Our starting design was a 93-residue minibinder that laid one strand along a strand of its target and rested a helix alongside. The target was a dodecin domain-containing protein from Mesorhizobium alhagi. Every structure and outcome here was predicted by computer, with nothing measured at the bench.

The target read: MRWVHIFAPGRWGAGKQEDLMSVAKNTEITASGSTIEAAIGHGVDRATATLKNIKQVWVKEIVAKVDGGKISEYRVDMKITFVLDDA

The starting binder read: SEEEEVEEEMEEKIKKAGPKAAKMLRGALEFFRSILRAGREFGYEVEVISENEILLLPKEEDAEYVTRVFVTIDGDEVTLTARFEPIRRKKNQ

Backbone model:
């Protein structure tokens, strides 16, 4: 999956197969999970349920909550780029 | 390796810490390891600078930035923040 970027979103894929459909928009999602990878996956799944034409996901911040010497939760803030449909 | 040296230093700090601080530092070590794993999972080359500073280097040849990652402890949370730095093709030491 080449559209998930950690922290420093590359211009990867920009201007290749992306067609001329449009204006891209960004929204932010926070998701959590038992691993960083799971938290990102949950955010992507949630975004897919409500947004169309998702192009990129950028991880902006990762927070680990520590409880009793172990991590109880990872919380990931991510920025989702999607393309607007002409309605 | 630098990664192993940093982990050894973190474990030494845990040994010297009081009970509450040791628990937090163990969580921070787990987070440190998770960051390294996740960075590699998503295709970054990972360079460890210290226990609270990591570089994520994109593998794309036309990448414009590297990410310098800072790890901080605040209460019961360990937070990772990032600074994007322009890539310099020729670096003076």
């Amino acid at each position: 999956m080449r559209w998930v970027h950690i922290f420093a979103p590359g211009r990867w894929g920009a201007g290749k197969q992306e067609d001329l459909m449009s204006v891209a928009k960004n929204t932010e999602i926070t998701a959590s999970g038992s691993t960083i990878e799971a938290a990102i996956g949950h955010g992507v799944d949630r975004a897919t349920a409500t947004l169309k034409n998702i192009k990129q996901v950028w991880v902006k911040e990762i927070v680990a909550k520590v409880d009793g010497g172990k991590i109880s939760e990872y919380r990931v803030d991510m920025k989702i780029t999607f393309v607007l449909d002409d309605a | 390796s630098e990664e192993e040296e940093v982990e050894e230093e973190m474990e030494e700090k845990i040994k010297k810490a009081g009970p509450k601080a040791a628990k937090m530092l163990r969580g921070a070590l787990e987070f440190f390891r998770s960051i390294l794993r996740a960075g590699r999972e998503f295709g970054y080359e990972v360079e460890v600078i210290s226990e609270n500073e990591i570089l994520l280097l994109p593998k794309e040849e036309d990448a414009e930035y590297v990410t310098r990652v800072f790890v901080t402890i605040d209460g019961d949370e360990v937070t990772l923040t990032a600074r994007f730095e322009p890539i310099r093709r020729k670096k003076n030491q």

The binder's fourth strand made backbone hydrogen bonds from Val78 and Leu80 to target Ala64 and Ile62. Its second helix set Phe31 against target Ile62, Ala64 and Tyr74, then ran past target Ile36 and Glu37. Several side chains from the binder's sheet gathered around target Phe7. Each round mutated the best design so far, which we'll call the incumbent.

## Round 1: Phe31 and Val69

The binder first took tyrosine in place of Phe31, which lay against target Ile62, Ala64 and Tyr74, and leucine in place of Val69, which touched target Phe7. The prediction was a large regression from the incumbent. No reliable pose emerged. Burying a hydroxyl among hydrophobic side chains may have been costly, but either mutation could have been responsible.

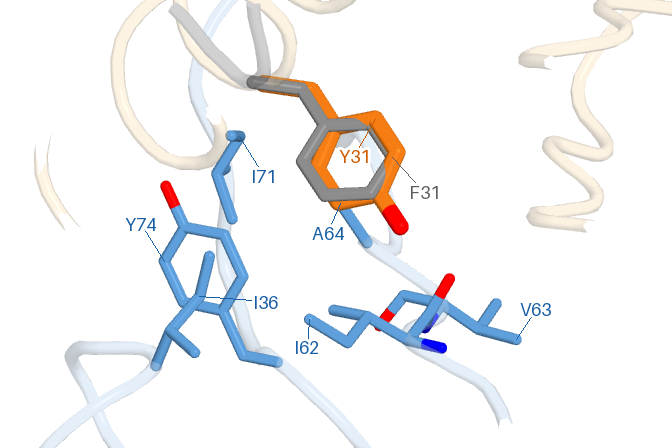
Tyrosine (orange) in place of binder Phe31 (gray), overlaid on the earlier pose, with target Ile62, Ala64 and Tyr74 in blue. In every panel, a dashed line is a polar contact in that particular model; only those that persist from model to model count as bonds in the text.

## Round 2: Ile35 and Ala82

Next came methionine in place of both binder Ile35, which touched target Ile36, and binder Ala82, which touched target Phe7. With this pair, predicted affinity fell sharply. The binder could not be placed with confidence; perhaps one or both longer side chains lacked room.

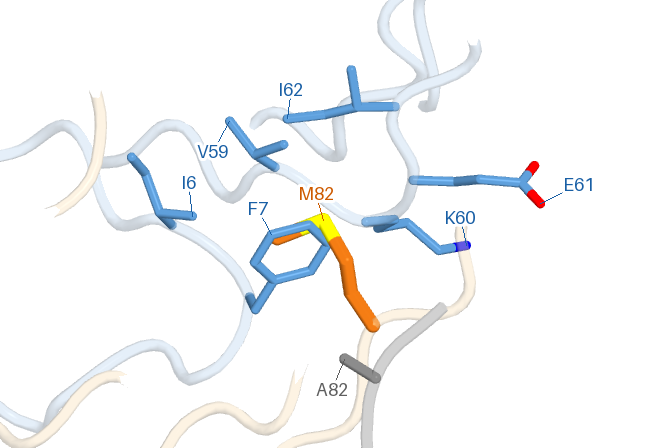
Methionine in place of binder Ala82, overlaid on the earlier pose near target Phe7 and Ile62.

## Round 3: Arg37

This round put threonine in place of binder Arg37, the salt-bridge partner of target Glu37. The variant was modelled as a compromised binder. Its position was uncertain, but a short, neutral threonine could not supply that charge pairing, and probably suited the helix less well.

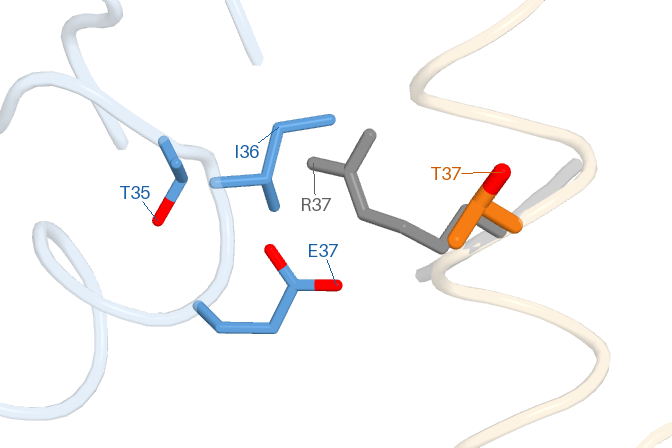
Threonine in place of binder Arg37, overlaid on the earlier pose near target Ile36 and Glu37.

## Round 4: Gly39

Then came alanine in place of binder Gly39, a helix residue with no consistent target contact. Swapped into the incumbent, it impaired predicted binding. No dependable pose offered an explanation. Alanine usually favors helices, so one guess is that its methyl group crowded something nearby.

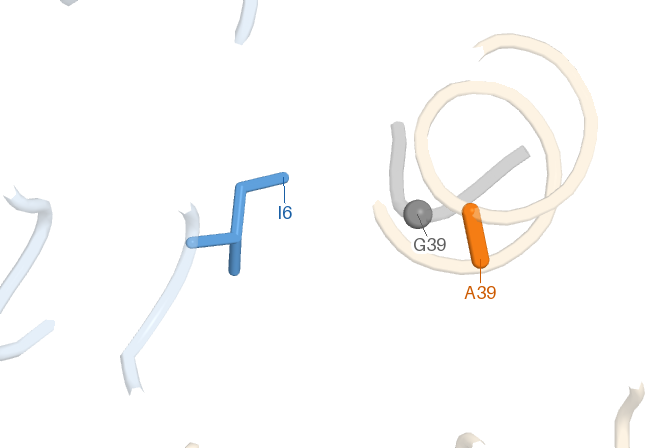
Alanine in place of binder Gly39, overlaid on the earlier pose near target Ile6.

## Round 5: Arg26 and Tyr44

The binder received glutamine in place of Arg26, which touched target Gly69, and tryptophan in place of Tyr44, which leaned on target Ile6 and hydrogen-bonded to its backbone. The computed verdict was a steep regression, with the pose unresolved. Losing the tyrosine hydroxyl might have mattered, though the mutations were not separated.

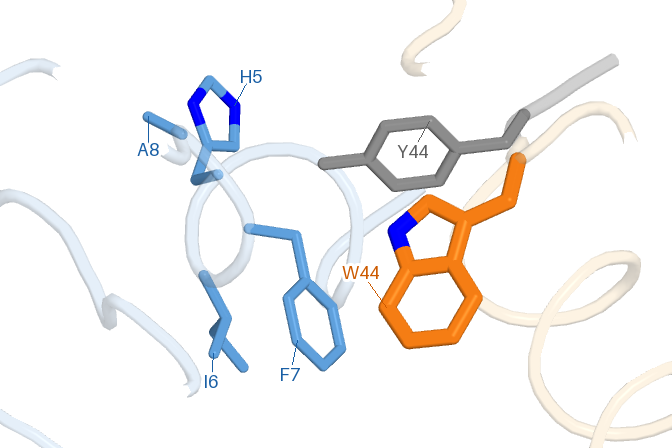
Tryptophan in place of binder Tyr44, beside target Ile6 and Phe7.

## Round 6: Glu77

Here we had glycine in place of binder Glu77, a loop residue resting on target Val63 and Lys65. With glycine there, expected affinity dropped a long way, and no convincing arrangement remained. Removing the side chain plausibly cost packing and loosened the loop leading into the paired strand.

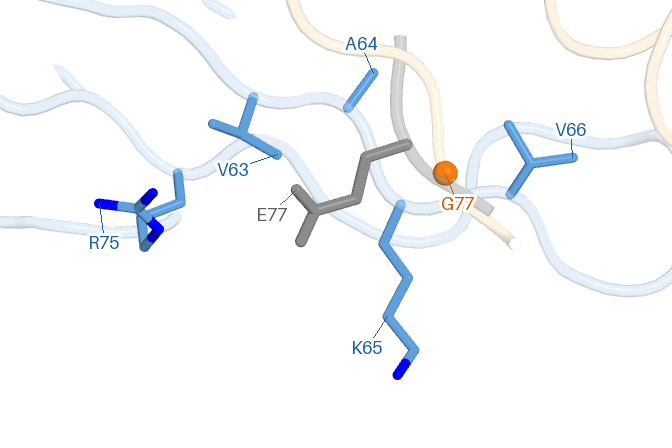
Glycine in place of binder Glu77, beside target Val63 and Lys65.

## Round 7: Arg26 and Thr67

This binder carried asparagine in place of Arg26, next to target Gly69, and isoleucine in place of Thr67, which met target Phe7. It behaved, in the prediction, as a weaker binder. Without a trustworthy pose, the contacts could not explain why.

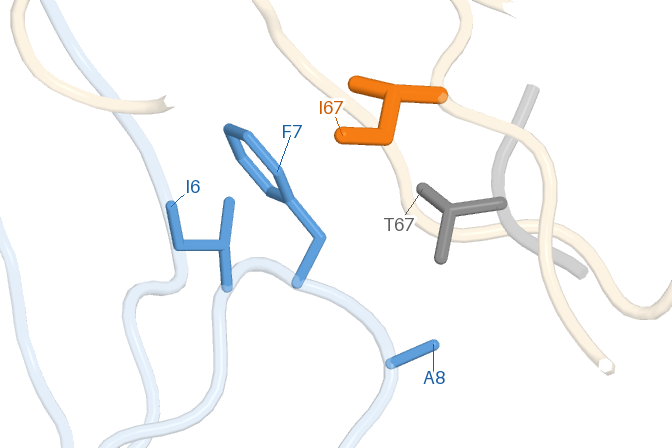
Isoleucine in place of binder Thr67, overlaid on the earlier pose near target Phe7.

## Round 8: Glu30

Next was arginine in place of binder Glu30, which lay against target Ile71 and hydrogen-bonded to its backbone. Introduced into the incumbent, it severely impaired modelled binding and left the placement in doubt. Glutamate can accept a hydrogen bond from a backbone amide, a job arginine's side chain presumably could not take over.

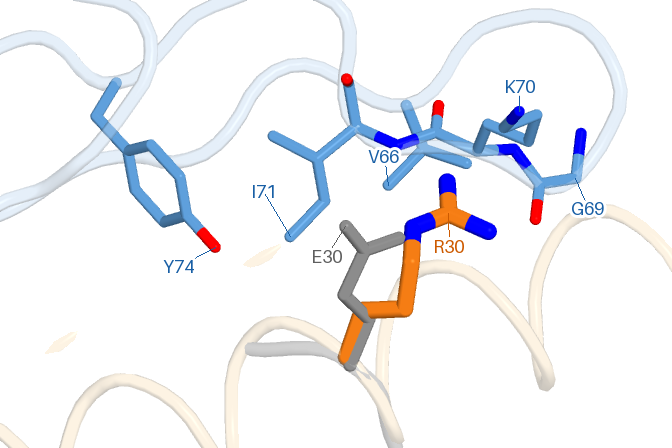
Arginine in place of binder Glu30, overlaid on the earlier pose near target Lys70 and Ile71.

## Round 9: Glu60 and Phe84

The binder took arginine in place of Glu60, a loop residue without lasting target contact, and methionine in place of Phe84, which covered target Phe7, Ala8 and Pro9. The result was a major predicted regression. No clear pose formed; lost aromatic packing and altered charge were both possible causes.

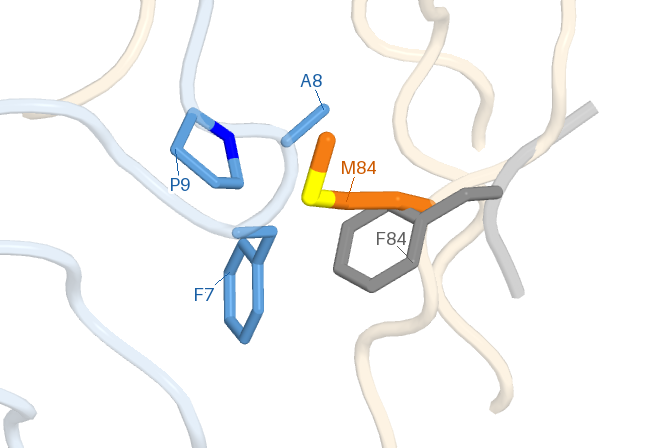
Methionine in place of binder Phe84, overlaid on the earlier pose near target Phe7, Ala8 and Pro9.

## Round 10: Arg26 and Val69

Still on the starting binder, we had glutamine in place of Arg26 and isoleucine in place of Val69, residues that touched target Gly69 and Phe7 respectively. With both, predicted affinity rose, and this became the incumbent.

Binder Gln26 stayed against target Gly69, while binder Ile69 had no regular target contact. Binder Ser34 left target Ile36, and the salt bridge to target Glu37 disappeared. These contacts did not explain the gain, and neither mutation could claim it alone.

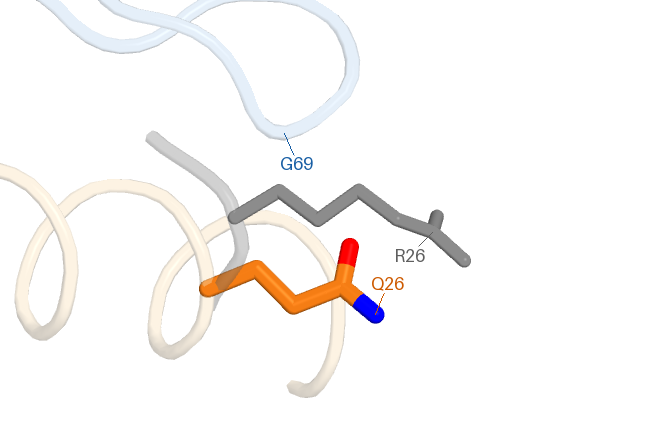
Glutamine in place of binder Arg26, beside target Gly69.

## Round 11: Ala38

Then came valine in place of binder Ala38, a helix residue that only grazed target Phe7. The variant was computed to be an improved binder and was carried forward.

Val38 nestled against target Ile36 and Glu37. Binder Arg37 recovered its salt bridge, and binder Thr67 and Leu80 picked up contact with target Phe7. The extra methyl groups probably filled a gap and steadied the helix.

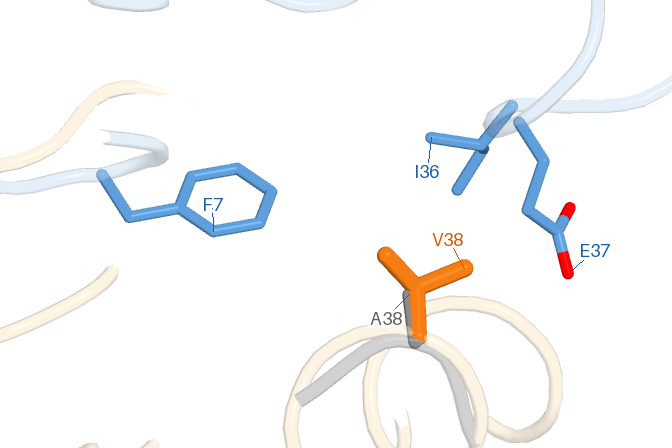
Valine in place of binder Ala38 near target Phe7, Ile36 and Glu37, with the old binder overlaid on the new pose.

## Round 12: Thr79 and Phe84

The binder's fourth strand received glutamate in place of Thr79, which touched target Glu61 and Val63, and isoleucine in place of Phe84, which contacted target Phe7, Ala8, Pro9 and Trp58. Swapped into the incumbent, the pair greatly impaired predicted binding.

Glu79 sat near the similarly charged target Glu61, and Ile84 reached only target Ala8. Other binder contacts with target Phe7 and Pro9 also vanished. Repulsion and thinner packing may both have contributed.

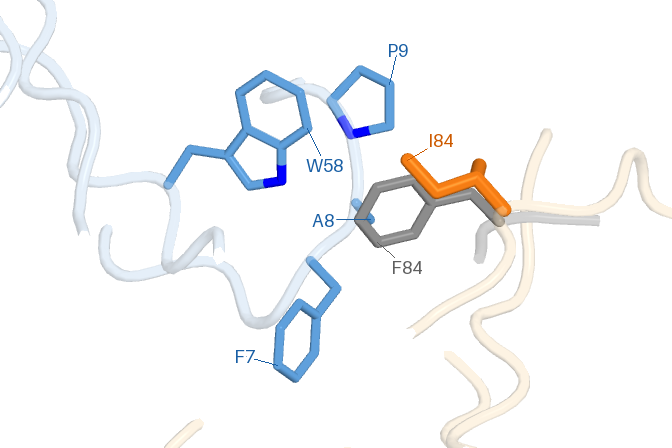
Isoleucine in place of binder Phe84, with target Phe7, Ala8, Pro9 and Trp58.

## Round 13: Val78

This round put asparagine in place of binder Val78, whose backbone paired with target Ala64. The prediction was an improvement on the incumbent, and the mutation was kept.

Notice that the pose shifted. Asn78 now paired with target Val66, while binder Leu80 paired with target Ala64 and packed against both. The binder gave up a hydrogen bond to target Tyr74 and some packing on target Phe7 and Pro9. The strand had apparently slid by two residues into a better fit, though why asparagine favored that was unclear.

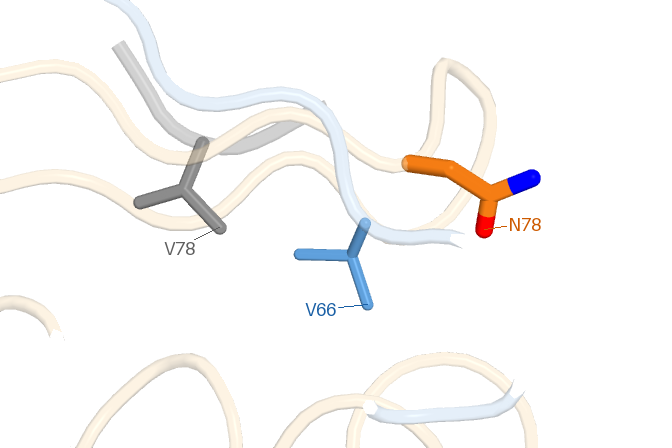
Asparagine in place of binder Val78 near target Val66, with the old binder overlaid on the new pose.

## Round 14: Pro86

Next came serine in place of binder Pro86, which just brushed target Trp58. With serine, expected affinity held about steady, so the incumbent stayed. The new contact was equally faint, suggesting that this position contributed little.

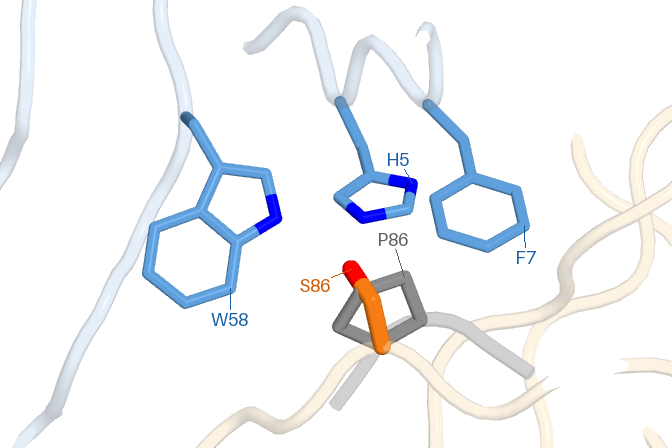
Serine in place of binder Pro86, with target His5, Phe7 and Trp58.

## Round 15: Phe84

We then had leucine in place of binder Phe84, which by now lay against target Val59, Lys60 and Ile62 and paired with the Lys60 backbone. The variant was modelled as roughly equivalent to the incumbent and was not kept.

Leucine preserved those contacts and added target Phe7 and Glu61. Binder Val38, Phe42 and Tyr44 also reached target Phe7, though Val38 left target Glu37. In this pose, an aromatic ring seemed dispensable.

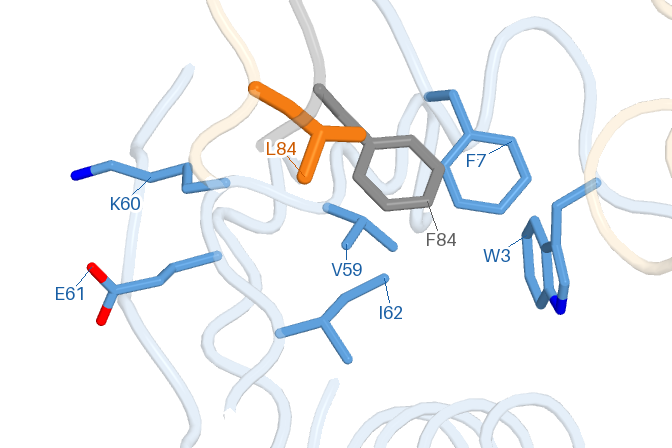
Leucine in place of binder Phe84, among target Phe7, Val59, Lys60 and Ile62.

## Round 16: Gly27 and Phe84

The binder took arginine in place of Gly27, backbone-bonded to target Gly69, and histidine in place of Phe84, on target Val59, Lys60 and Ile62. Put into the incumbent, they left computed binding essentially unaltered, and neither was retained.

Arg27 hydrogen-bonded to the backbone of target Gly69 and stretched along target Val66, Lys70 and Ile71. His84 kept its predecessor's contacts and added target Phe7. Perhaps the cost of confining polar side chains offset the extra packing.

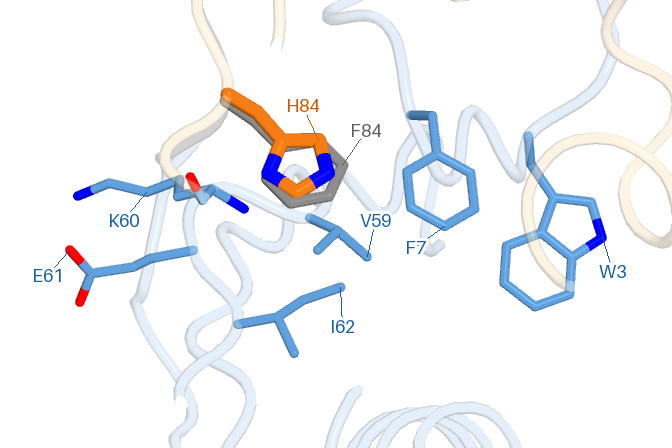
Histidine in place of binder Phe84, among target Phe7, Val59, Lys60 and Ile62.

## Round 17: Met24

Here the mutation was phenylalanine in place of binder Met24, a helix residue touching target Val66. The predicted verdict was no real change, and the incumbent stood. The ring met the same valine, while contacts elsewhere came and went. Either hydrophobic side chain apparently served.

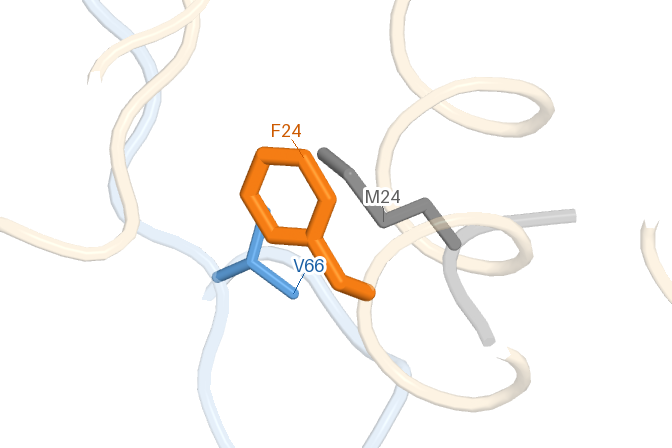
Phenylalanine in place of binder Met24, beside target Val66.

## Round 18: Glu85

This round placed lysine in place of binder Glu85, a strand residue with no persistent target contact. With the charge reversed, predicted affinity stayed about level, and the incumbent remained. Lysine found no partner either, which probably explained the tolerance, although other binder residues gained contact with target Phe7.

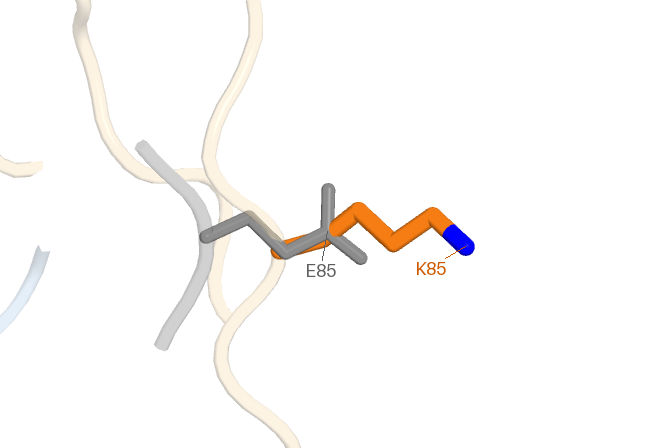
Lysine in place of binder Glu85, with no target residue near enough to draw.

## What the predictions favored

The best design came from round 13, with glutamine in place of Arg26, valine in place of Ala38, isoleucine in place of Val69 and asparagine in place of Val78. It was predicted to bind far better than the start, through a confidently modelled interface.

Its sequence read: SEEEEVEEEMEEKIKKAGPKAAKMLQGALEFFRSILRVGREFGYEVEVISENEILLLPKEEDAEYVTRIFVTIDGDENTLTARFEPIRRKKNQ

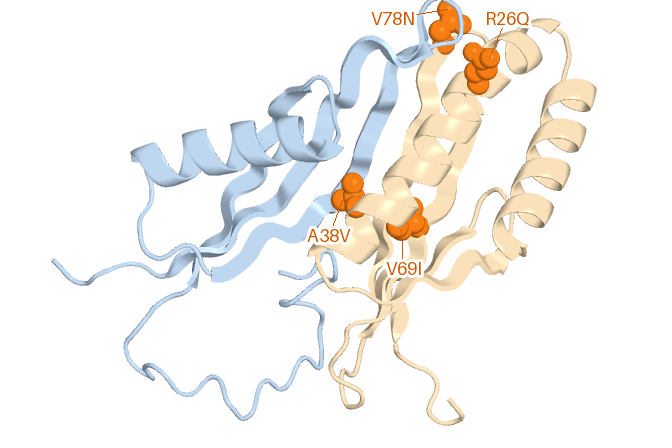
The final complex, with the target pale blue, the binder pale orange and side chains differing from the start as orange spheres.

So what did this target want? First, the predictions favored a paired strand, with binder Asn78, Leu80, Ala82 and Phe84 bonded backbone to backbone with target Val66, Ala64, Ile62 and Lys60. Binder Leu80 added hydrophobic packing, and in this alignment position 84 accepted leucine or, alongside a second mutation, histidine.

Second, they favored a helix with a hydrophobic face: methionine or phenylalanine at binder position 24 over target Val66, binder Phe31 among target Ile62, Ala64, Ile71 and Tyr74, and binder Val38 against target Ile36. Around that face, they preferred binder Glu30 beside target Ile71 and positively charged binder Arg37 opposite target Glu37.

As for what to avoid, the predictions disfavored arginine at binder position 30, threonine at 37, alanine at 39 and glycine at 77, each tried alone in the starting pose. An acidic side chain facing target Glu61 was also suspect, though never isolated. And extra contacts alone were not enough: once the strand had shifted, more packing on target Phe7 repeatedly came without any predicted gain.